User: A cysteine in a loop, with phenylalanines and acidic residues for company, marks this site on the N-terminal domain of the thiol:disulfide interchange protein DsbD from Guyparkeria sp. SB14A. The binder is a nanobody, numbered sequentially rather than by an antibody scheme.

Target: MAEAAETTGGPGETRDHVAVEARAVEGGAAIIVRLAIDEGFHINANPASEDFLVPTRVTALDGEIGPIDYPEGRPFRAEFARSAIDVYEGVIELRVPVTGGMPTRLLLDLQACDDEVCLAPDEVEVAVDQGGE

Starting nanobody: EVQLVESGGGLVQPGGSLRLSCVGSGRTGVFLAMGWYRQAPGQEPEFLARITVLGITDYADSVKGRFTISRDLAKSTVYLQMDYLKPEDTAVYYCNAIPGPNLPEAWGQGTQVTVSS

Here is the predicted structure of the unmutated complex.
């Protein structure tokens, strides 16, 4: 007789709480990456406030991009830190300079936490929408 | 409620090896970091090793090259492989973890390691 199926109903995975879009802008000189973070969740800013926190980071899987000027995070009080940590909440946009061939795909390193639970870090691929053609 | 349970301690001869394990429970997410400390009688606690959720490791100089930390994120488990053990390694070994934003650092109750002929 089989045991009832075990359920691990949890808050899901990091990618379930962050919607990511990327589009070419400025005639191909840059890509805008838009992150929409679910209410009640945050991801870490870049740079991360502690070495055990996973910073939000964008890399190109093809082409060449330049340094990203990550937006300043908002302070979040966490029990493990003596001072606030910097996080992103809500909707943020990153401008990714293109310094060579235009990437077709980007990779985002993310880790979402709510007030109580941190989800596993995730690597999310996103296609760059280049508009027409 | 977060709980950490160490195992794998015991008596070993000098030059021998032991592998400690620590299993975390009482939550549904991942631990941001897990690590090991030890304390011998009459001495201050000593940091040994830490591994982060990204797998980044840090070691005290006193054990570098002899101890190896590793983890299994899915099982909320951290391991300490201890090689070339010396009598000076005799202590109670404690597991430590950072469980999440609104929870304090967690500590196990400790496991005894004795290195003696």
């Amino acid at each position: 007789m089989a045991e009832a199926a075990e359920t691990t109903g949890g808050p899901g995975e990091t990618r379930d709480h962050v919607a990511v879009e990327a589009r070419a802008v400025e005639g191909g000189a840059a890509i805008i990456v838009r992150l929409a973070i679910d209410e009640g969740f945050h991801i870490n800013a870049n740079p991360a406030s502690e070495d055990f926190l996973v910073p939000t980071r964008v890399t190109a899987l093809d082409g060449e991009i330049g340094p990203i000027d990550y937006p300043e995070g908002r302070p979040f009080r966490a029990e493990f830190a003596r001072s606030a940590i910097d996080v992103y909440e809500g909707v943020i946009e990153l401008r990714v300079p293109v310094t060579g061939g235009m990437p077709t795909r980007l990779l985002l390193d993310l880790q979402a936490c709510d007030d109580e639970v941190c989800l596993a870090p995730d690597e999310v691929e996103v296609a760059v929408d280049q508009g027409g053609e | 409620e977060v709980q950490l349970v160490e195992s794998g301690g015991g008596l070993v001869q000098p030059g021998g090896s032991l592998r400690l394990s620590c299993v975390g429970s009482g939550r549904t997410g991942v631990f941001l970091a897990m690590g090991w400390y030890r304390q011998a009688p009459g001495q201050e606690p000593e940091f040994l090793a830490r591994i982060t959720v990204l797998g980044i490791t840090d070691y005290a100089d006193s054990v570098k090259g002899r101890f190896t930390i590793s983890r299994d994120l899915a099982k909320s488990t951290v391991y300490l492989q201890m090689d070339y053990l010396k009598p000076e390694d005799t202590a109670v070994y404690y597991c430590n973890a950072i469980p999440g934003p609104n929870l304090p650092e967690a500590w196990g109750q400790g496991t005894q390691v004795t290195v003696s002929s």

How does it sit?

Expert: Its CDR1 meets that cysteine, target C118. CDR2 lies against target D51, F52, V54 and P121, while CDR3 reaches F52, F76, F80 and the loop around E116. All structures and binding effects here are predictions, not experimental findings. Each step is compared with the baseline, the best design so far.

User: The first step is R50→L in CDR2, where the arginine forms a salt bridge with target D51. Is the prediction better, worse or a tie?

Expert: Worse. No reliable pose emerges. Leucine cannot pair with a carboxylate, so the lost charge is the likely cause. The starting design remains the baseline.

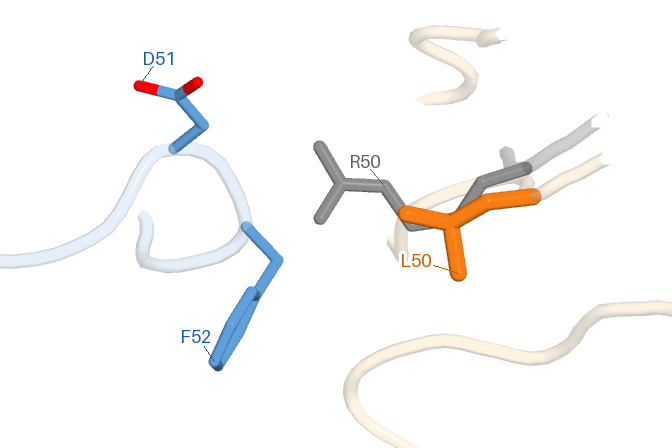
R50→L near target D51 and F52, with the old side chain gray, the new one orange and target residues blue. Here and below, any dashes link polar atoms that lie close in one sampled model; the discussion ignores those that don't recur across predictions.

User: Binder L54, also in CDR2, rests on target V54. Is L54→V predicted to outperform the baseline?

Expert: No, it underperforms and is dropped. The valine touches target P121 instead of target V54. Shorter and branched nearer the backbone, it probably lacks leucine's reach.

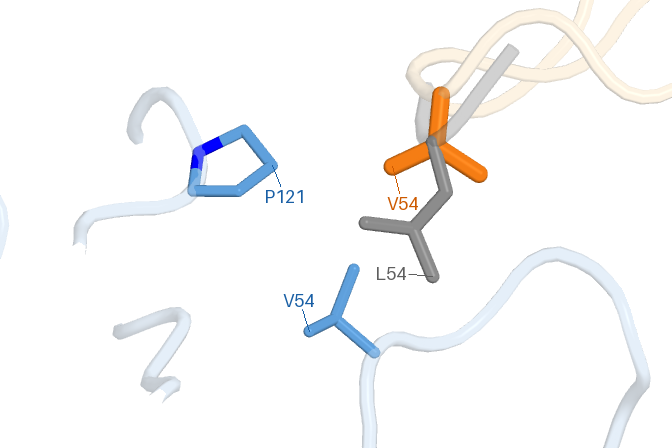
L54→V with target V54 and P121.

User: L32 in CDR1 nestles against target F52, F80 and C118. Is predicted binding lower or higher after L32→S?

Expert: Far lower, and the complex cannot be placed with confidence. A small polar serine presumably leaves a gap among two aromatic rings and a sulfur. Leucine stays.

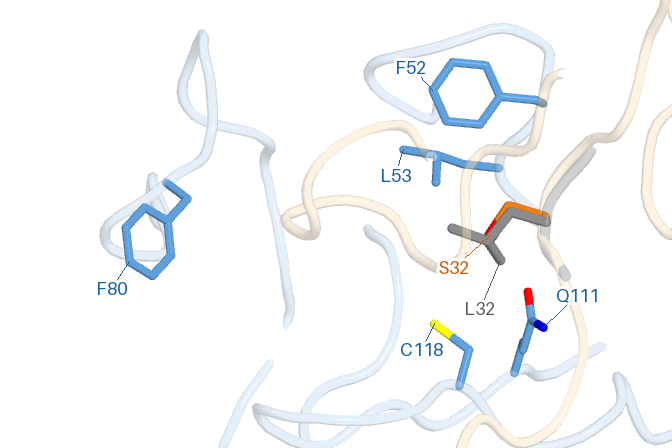
L32→S with target F52, F80 and C118.

User: L103 in CDR3 only grazes target E79, F80 and E116. Does L103→D weaken or strengthen the modelled association?

Expert: It strengthens it and becomes the baseline. D103 makes a backbone hydrogen bond with target F80. Binder N102 trades its contacts with D115 for packing on E116, while binder V30 gains packing on C118 and P101 on V117. An acid near two glutamates is hardly an obvious fit, so the benefit may come from the loop resettling.

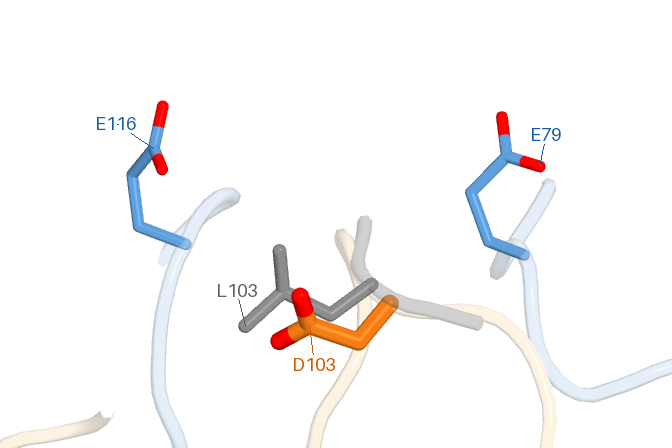
L103→D with target E79 and E116.

User: Now V30→I together with L54→M. V30 in CDR1 bonds backbone to backbone with target C118 and lies against C118, L119 and A120. L54 now touches target V54 and P121. How does the prediction rate the pair?

Expert: Worse, so neither is kept. I30 holds the backbone bond but stops packing on C118, and M54 loses P121. Both remain hydrophobic, which suggests that shape matters, though either mutation could be responsible.

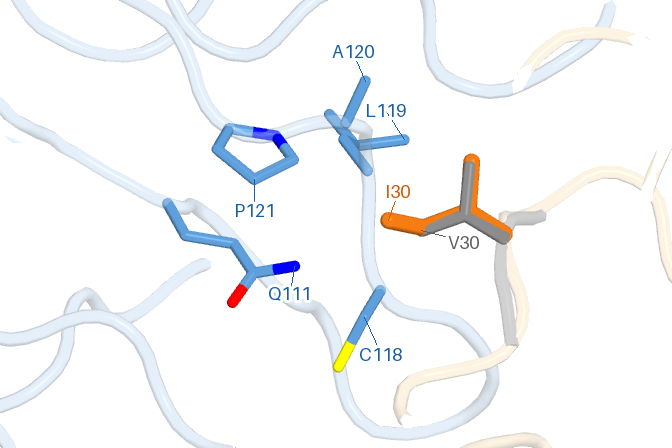
V30→I with target C118, L119 and A120.

User: P104 in CDR3 brushes target E79 and F80. Is P104→T expected to beat the baseline?

Expert: No, it is on par, and the baseline stands. Threonine rests on E79, while binder N102 loses its packing on E116. The proline ring appears dispensable at this edge.

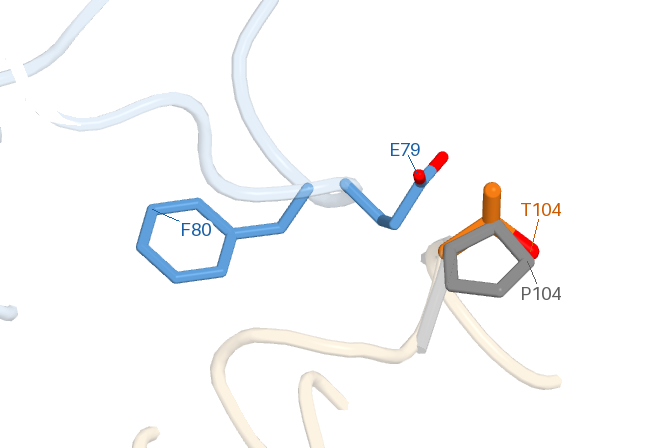
P104→T with target E79 and F80.

User: Next come R27→K and D103→Y together. R27 in CDR1 leans on target V117, and D103 has its backbone bond with F80. Is predicted binding lower or higher?

Expert: Higher, and both carry forward. K27 has no lasting target contact. Y103 gives up the F80 bond but packs on target E116 and hydrogen-bonds to it, and binder N102 gains a backbone bond with E116. A tyrosine plausibly suits a glutamate neighbor better than another acid does, but this step cannot divide the credit.

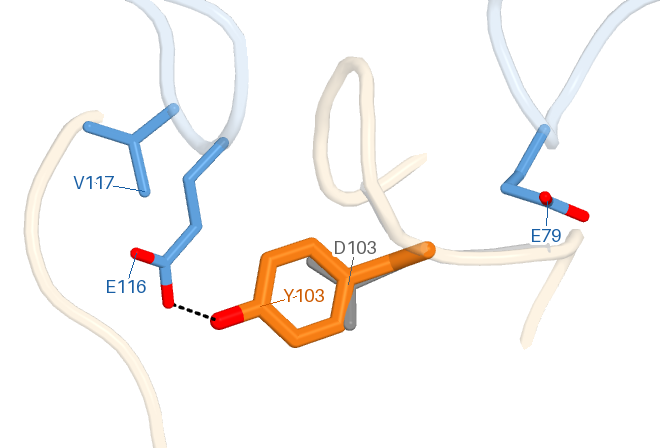
D103→Y with target E79, E116 and V117.

User: I98 in CDR3 sits against target F52 and F80. Does I98→Y weaken or strengthen the predicted association?

Expert: It weakens it greatly, leaving no dependable pose. Aromatic rings can stack, but tyrosine is probably too bulky or too polar for the space beside these two. Isoleucine stays.

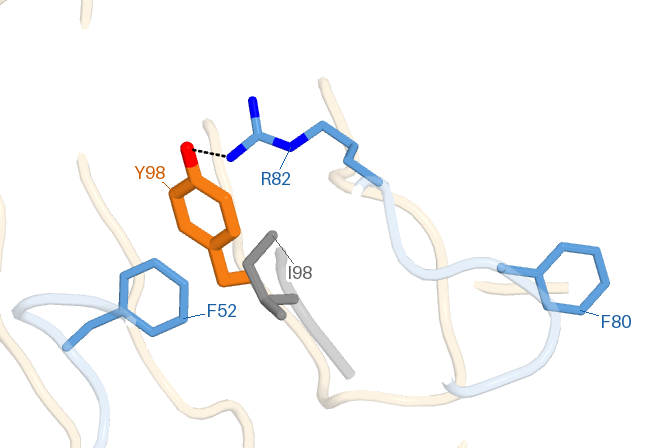
I98→Y with target F52, F80 and R82.

User: Binder T52 in CDR2 contacts target F52. Does T52→A come out better, worse or tied in the predictions?

Expert: Far worse, and it is discarded. Alanine still touches F52, but over in CDR3, P101 loses its packing on target E116, and N102 and Y103 lose their hydrogen bonds to it. Threonine may help set the angle of the whole nanobody, though the local contacts do not explain so large a drop.

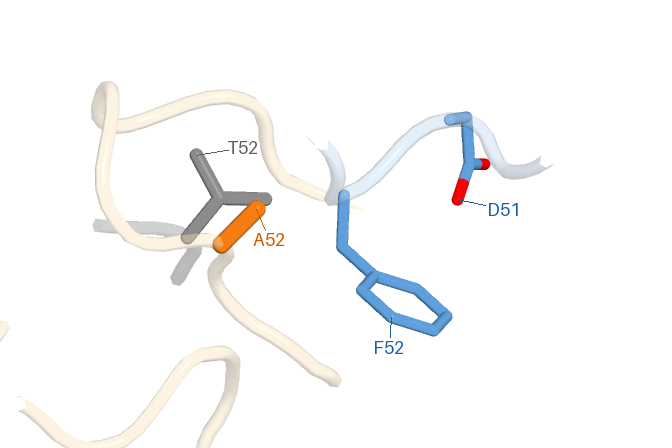
T52→A with target D51 and F52.

User: Y103 packs on and hydrogen-bonds to target E116. Is Y103→L, which restores the starting residue, predicted to outperform the baseline?

Expert: No, it falls far short, so tyrosine stays. Leucine only skims E79 and F80. Binder N102 loses its backbone bond with E116 and returns to D115, and binder V30 loses L119. Both backgrounds with L103 put N102 on D115, suggesting that position 103 steers the loop.

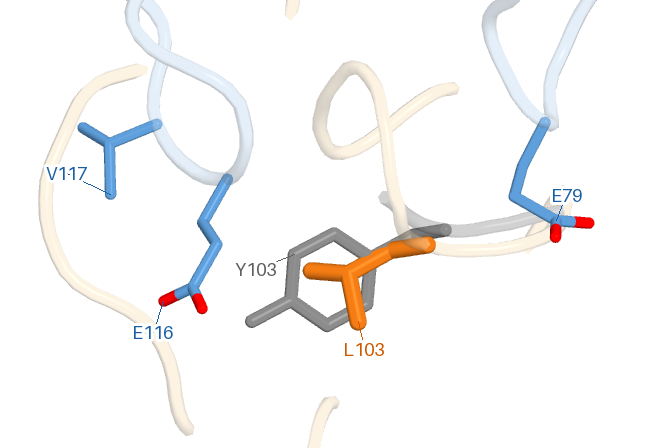
Y103→L with target E79, E116 and V117.

User: What about P104→S, at the proline that lightly touches target E79 and F80? Is expected binding lower or higher?

Expert: Neither; it is essentially the same, and the baseline is unchanged. Serine just grazes E79, probably too little contact for its hydroxyl to matter.

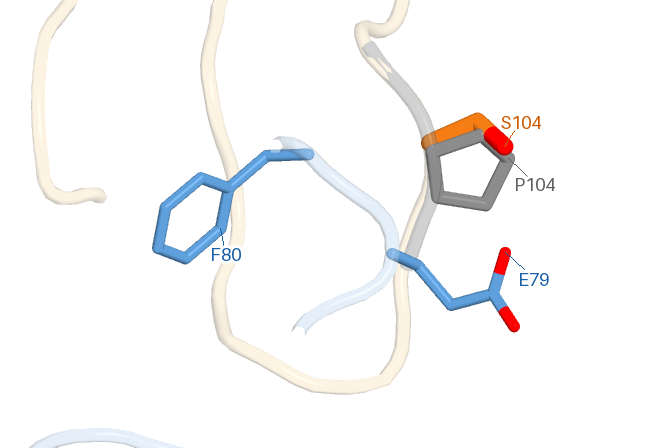
P104→S with target E79 and F80.

User: This step combines T52→S with Y103→R. Binder T52 rests on target F52, and Y103 has its packing and hydrogen bond with E116. Does the modelled association weaken or strengthen?

Expert: It weakens sharply, and both are dropped. S52 still touches F52. R103 lies against E116 with no hydrogen bond or salt bridge, and binder N102 loses E116 altogether. New packing elsewhere, including binder L32 on target L53, does not compensate. Both positions have proved sensitive alone, so either mutation could be the cause.

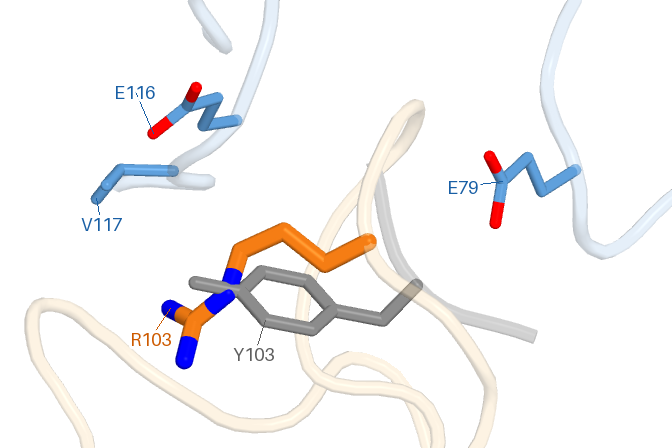
Y103→R with target E79, E116 and V117.

User: P101 in CDR3 packs on target F76, E116, V117 and C118 and bonds through its backbone to E79. What is the predicted verdict on P101→H?

Expert: Far worse, so proline stays. Histidine touches target H42, F76, C113, D115 and C118 and hydrogen-bonds to the backbone of D114, but its E79 bond is gone. Binder N102 moves toward target A78, E79 and F80, while binder L32 and I98 both lose F80. The larger ring seems to gain contacts at the expense of the hydrophobic core.

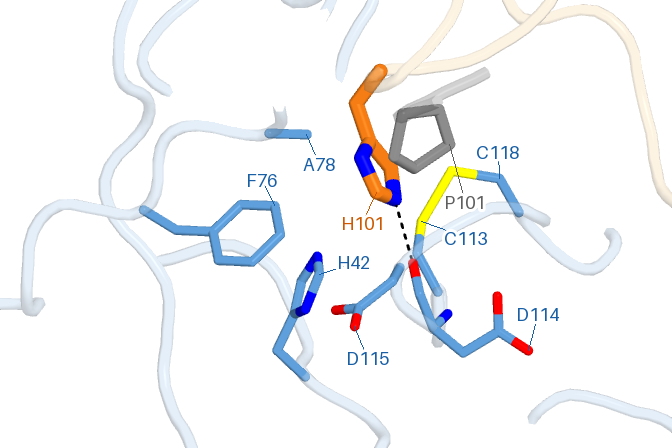
P101→H with target H42, F76, C113, D114, D115 and C118.

User: N102 in CDR3 packs on target E116 and shares a backbone hydrogen bond with it. Is N102→K predicted to improve on the baseline?

Expert: Yes, and it becomes the new baseline. Lysine keeps both contacts and adds a salt bridge with E116, while binder Y103 lets go of that glutamate. A flexible, positive side chain suits this acidic loop, and the charge pair probably outweighs what the tyrosine loses.

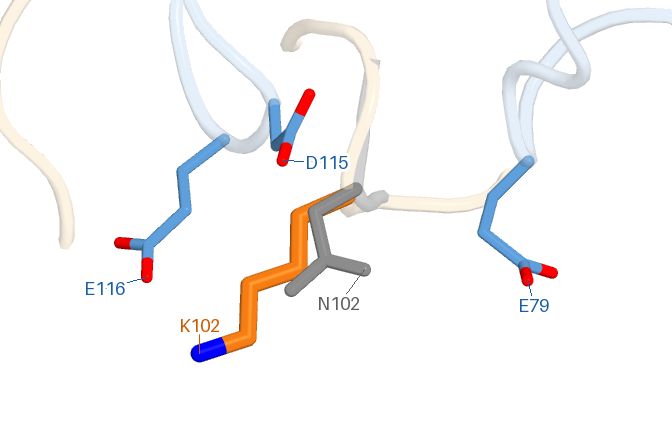
N102→K with target E79, D115 and E116.

User: Back in CDR2, L54 lies against target V54 and P121. Is predicted binding lower or higher with L54→F?

Expert: Far lower, with no convincing pose, so leucine stays. The rigid ring may not fit. Together with the valine result, this suggests a space suited to leucine's size and shape.

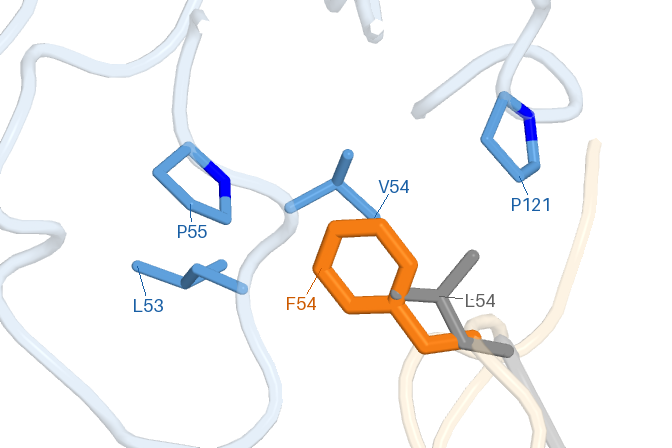
L54→F with target L53, V54, P55 and P121.

User: T28 in CDR1 makes only glancing contact with target V117. Does T28→Q weaken or strengthen the computed association?

Expert: It does neither and is not kept. Glutamine brushes target G10, P11 and V117 without settling on any, as might be expected at the rim.

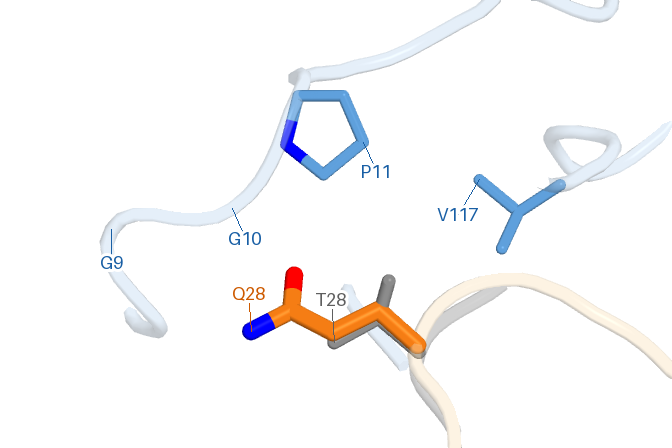
T28→Q with target G10, P11 and V117.

User: Take V30→Q with P101→Y. V30 has its backbone bond with target C118 and packs on C118 through A120. P101 bonds to E79 and packs on F76 and D115 through C118. Better, worse or tied, as predicted?

Expert: Far worse. No trustworthy pose is found, and neither mutation is kept. Glutamine brings a polar group to a hydrophobic stretch, and tyrosine may crowd position 101 as histidine seemed to. Their effects cannot be separated.

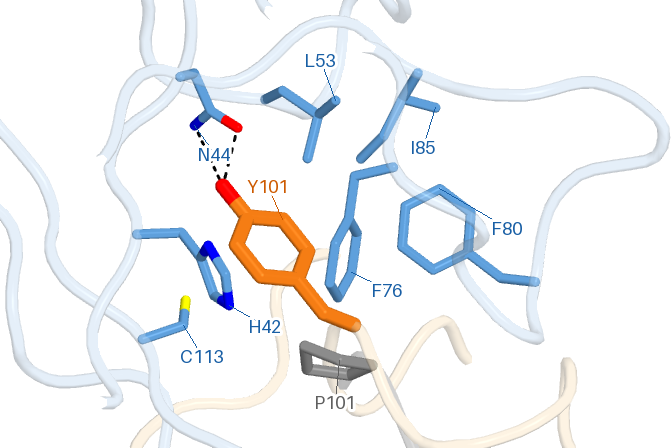
P101→Y with target H42, F76, F80 and C113.

User: And P104→A, where the proline still only skirts target E79 and F80? Is it predicted to outperform the baseline?

Expert: No, it is on par, so proline remains. Alanine makes the same faint contacts. With threonine and serine also tying, this side chain appears to contribute little.

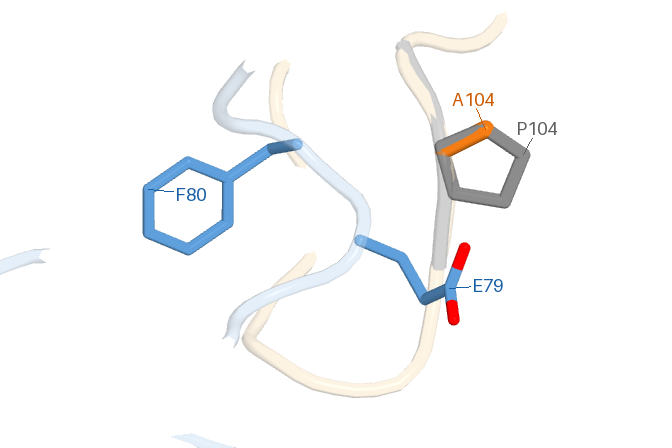
P104→A with target E79 and F80.

User: Which design is best overall?

Expert: The one carrying R27→K, N102→K and L103→Y, the last reached by way of aspartate. It is predicted to bind far better than the start, with a confidently modelled interface. In it, K102 holds target E116, and Y103 makes a backbone bond with target F80.

Final nanobody: EVQLVESGGGLVQPGGSLRLSCVGSGKTGVFLAMGWYRQAPGQEPEFLARITVLGITDYADSVKGRFTISRDLAKSTVYLQMDYLKPEDTAVYYCNAIPGPKYPEAWGQGTQVTVSS

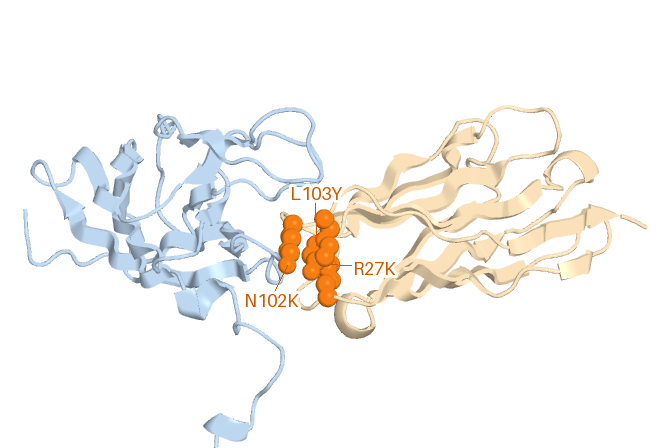
The whole final complex, with the target pale blue, the binder pale orange and side chains that differ from the start as orange spheres.

User: So what does this target want from a binder?

Expert: The predictions favor a close-fitting aliphatic core: binder L32 and I98 against target F52 and F80, with T52 alongside, and L54 against target V54 and P121. They favor compact P101 by target F76 and C118. Binder V30 supplies a backbone bond to C118, though it was never changed alone.

Around that core, they favor positive side chains paired with specific acids, binder R50 with D51 and K102 with E116. Tyrosine is preferred to leucine at 103, perhaps for how it positions the loop. Positions 28 and 104 tolerate the replacements tried, and K27 has no demonstrated benefit of its own.

They argue against shrinking binder L32, T52 or L54, putting aromatic rings at 54, 98 or 101, and removing the charge at 50.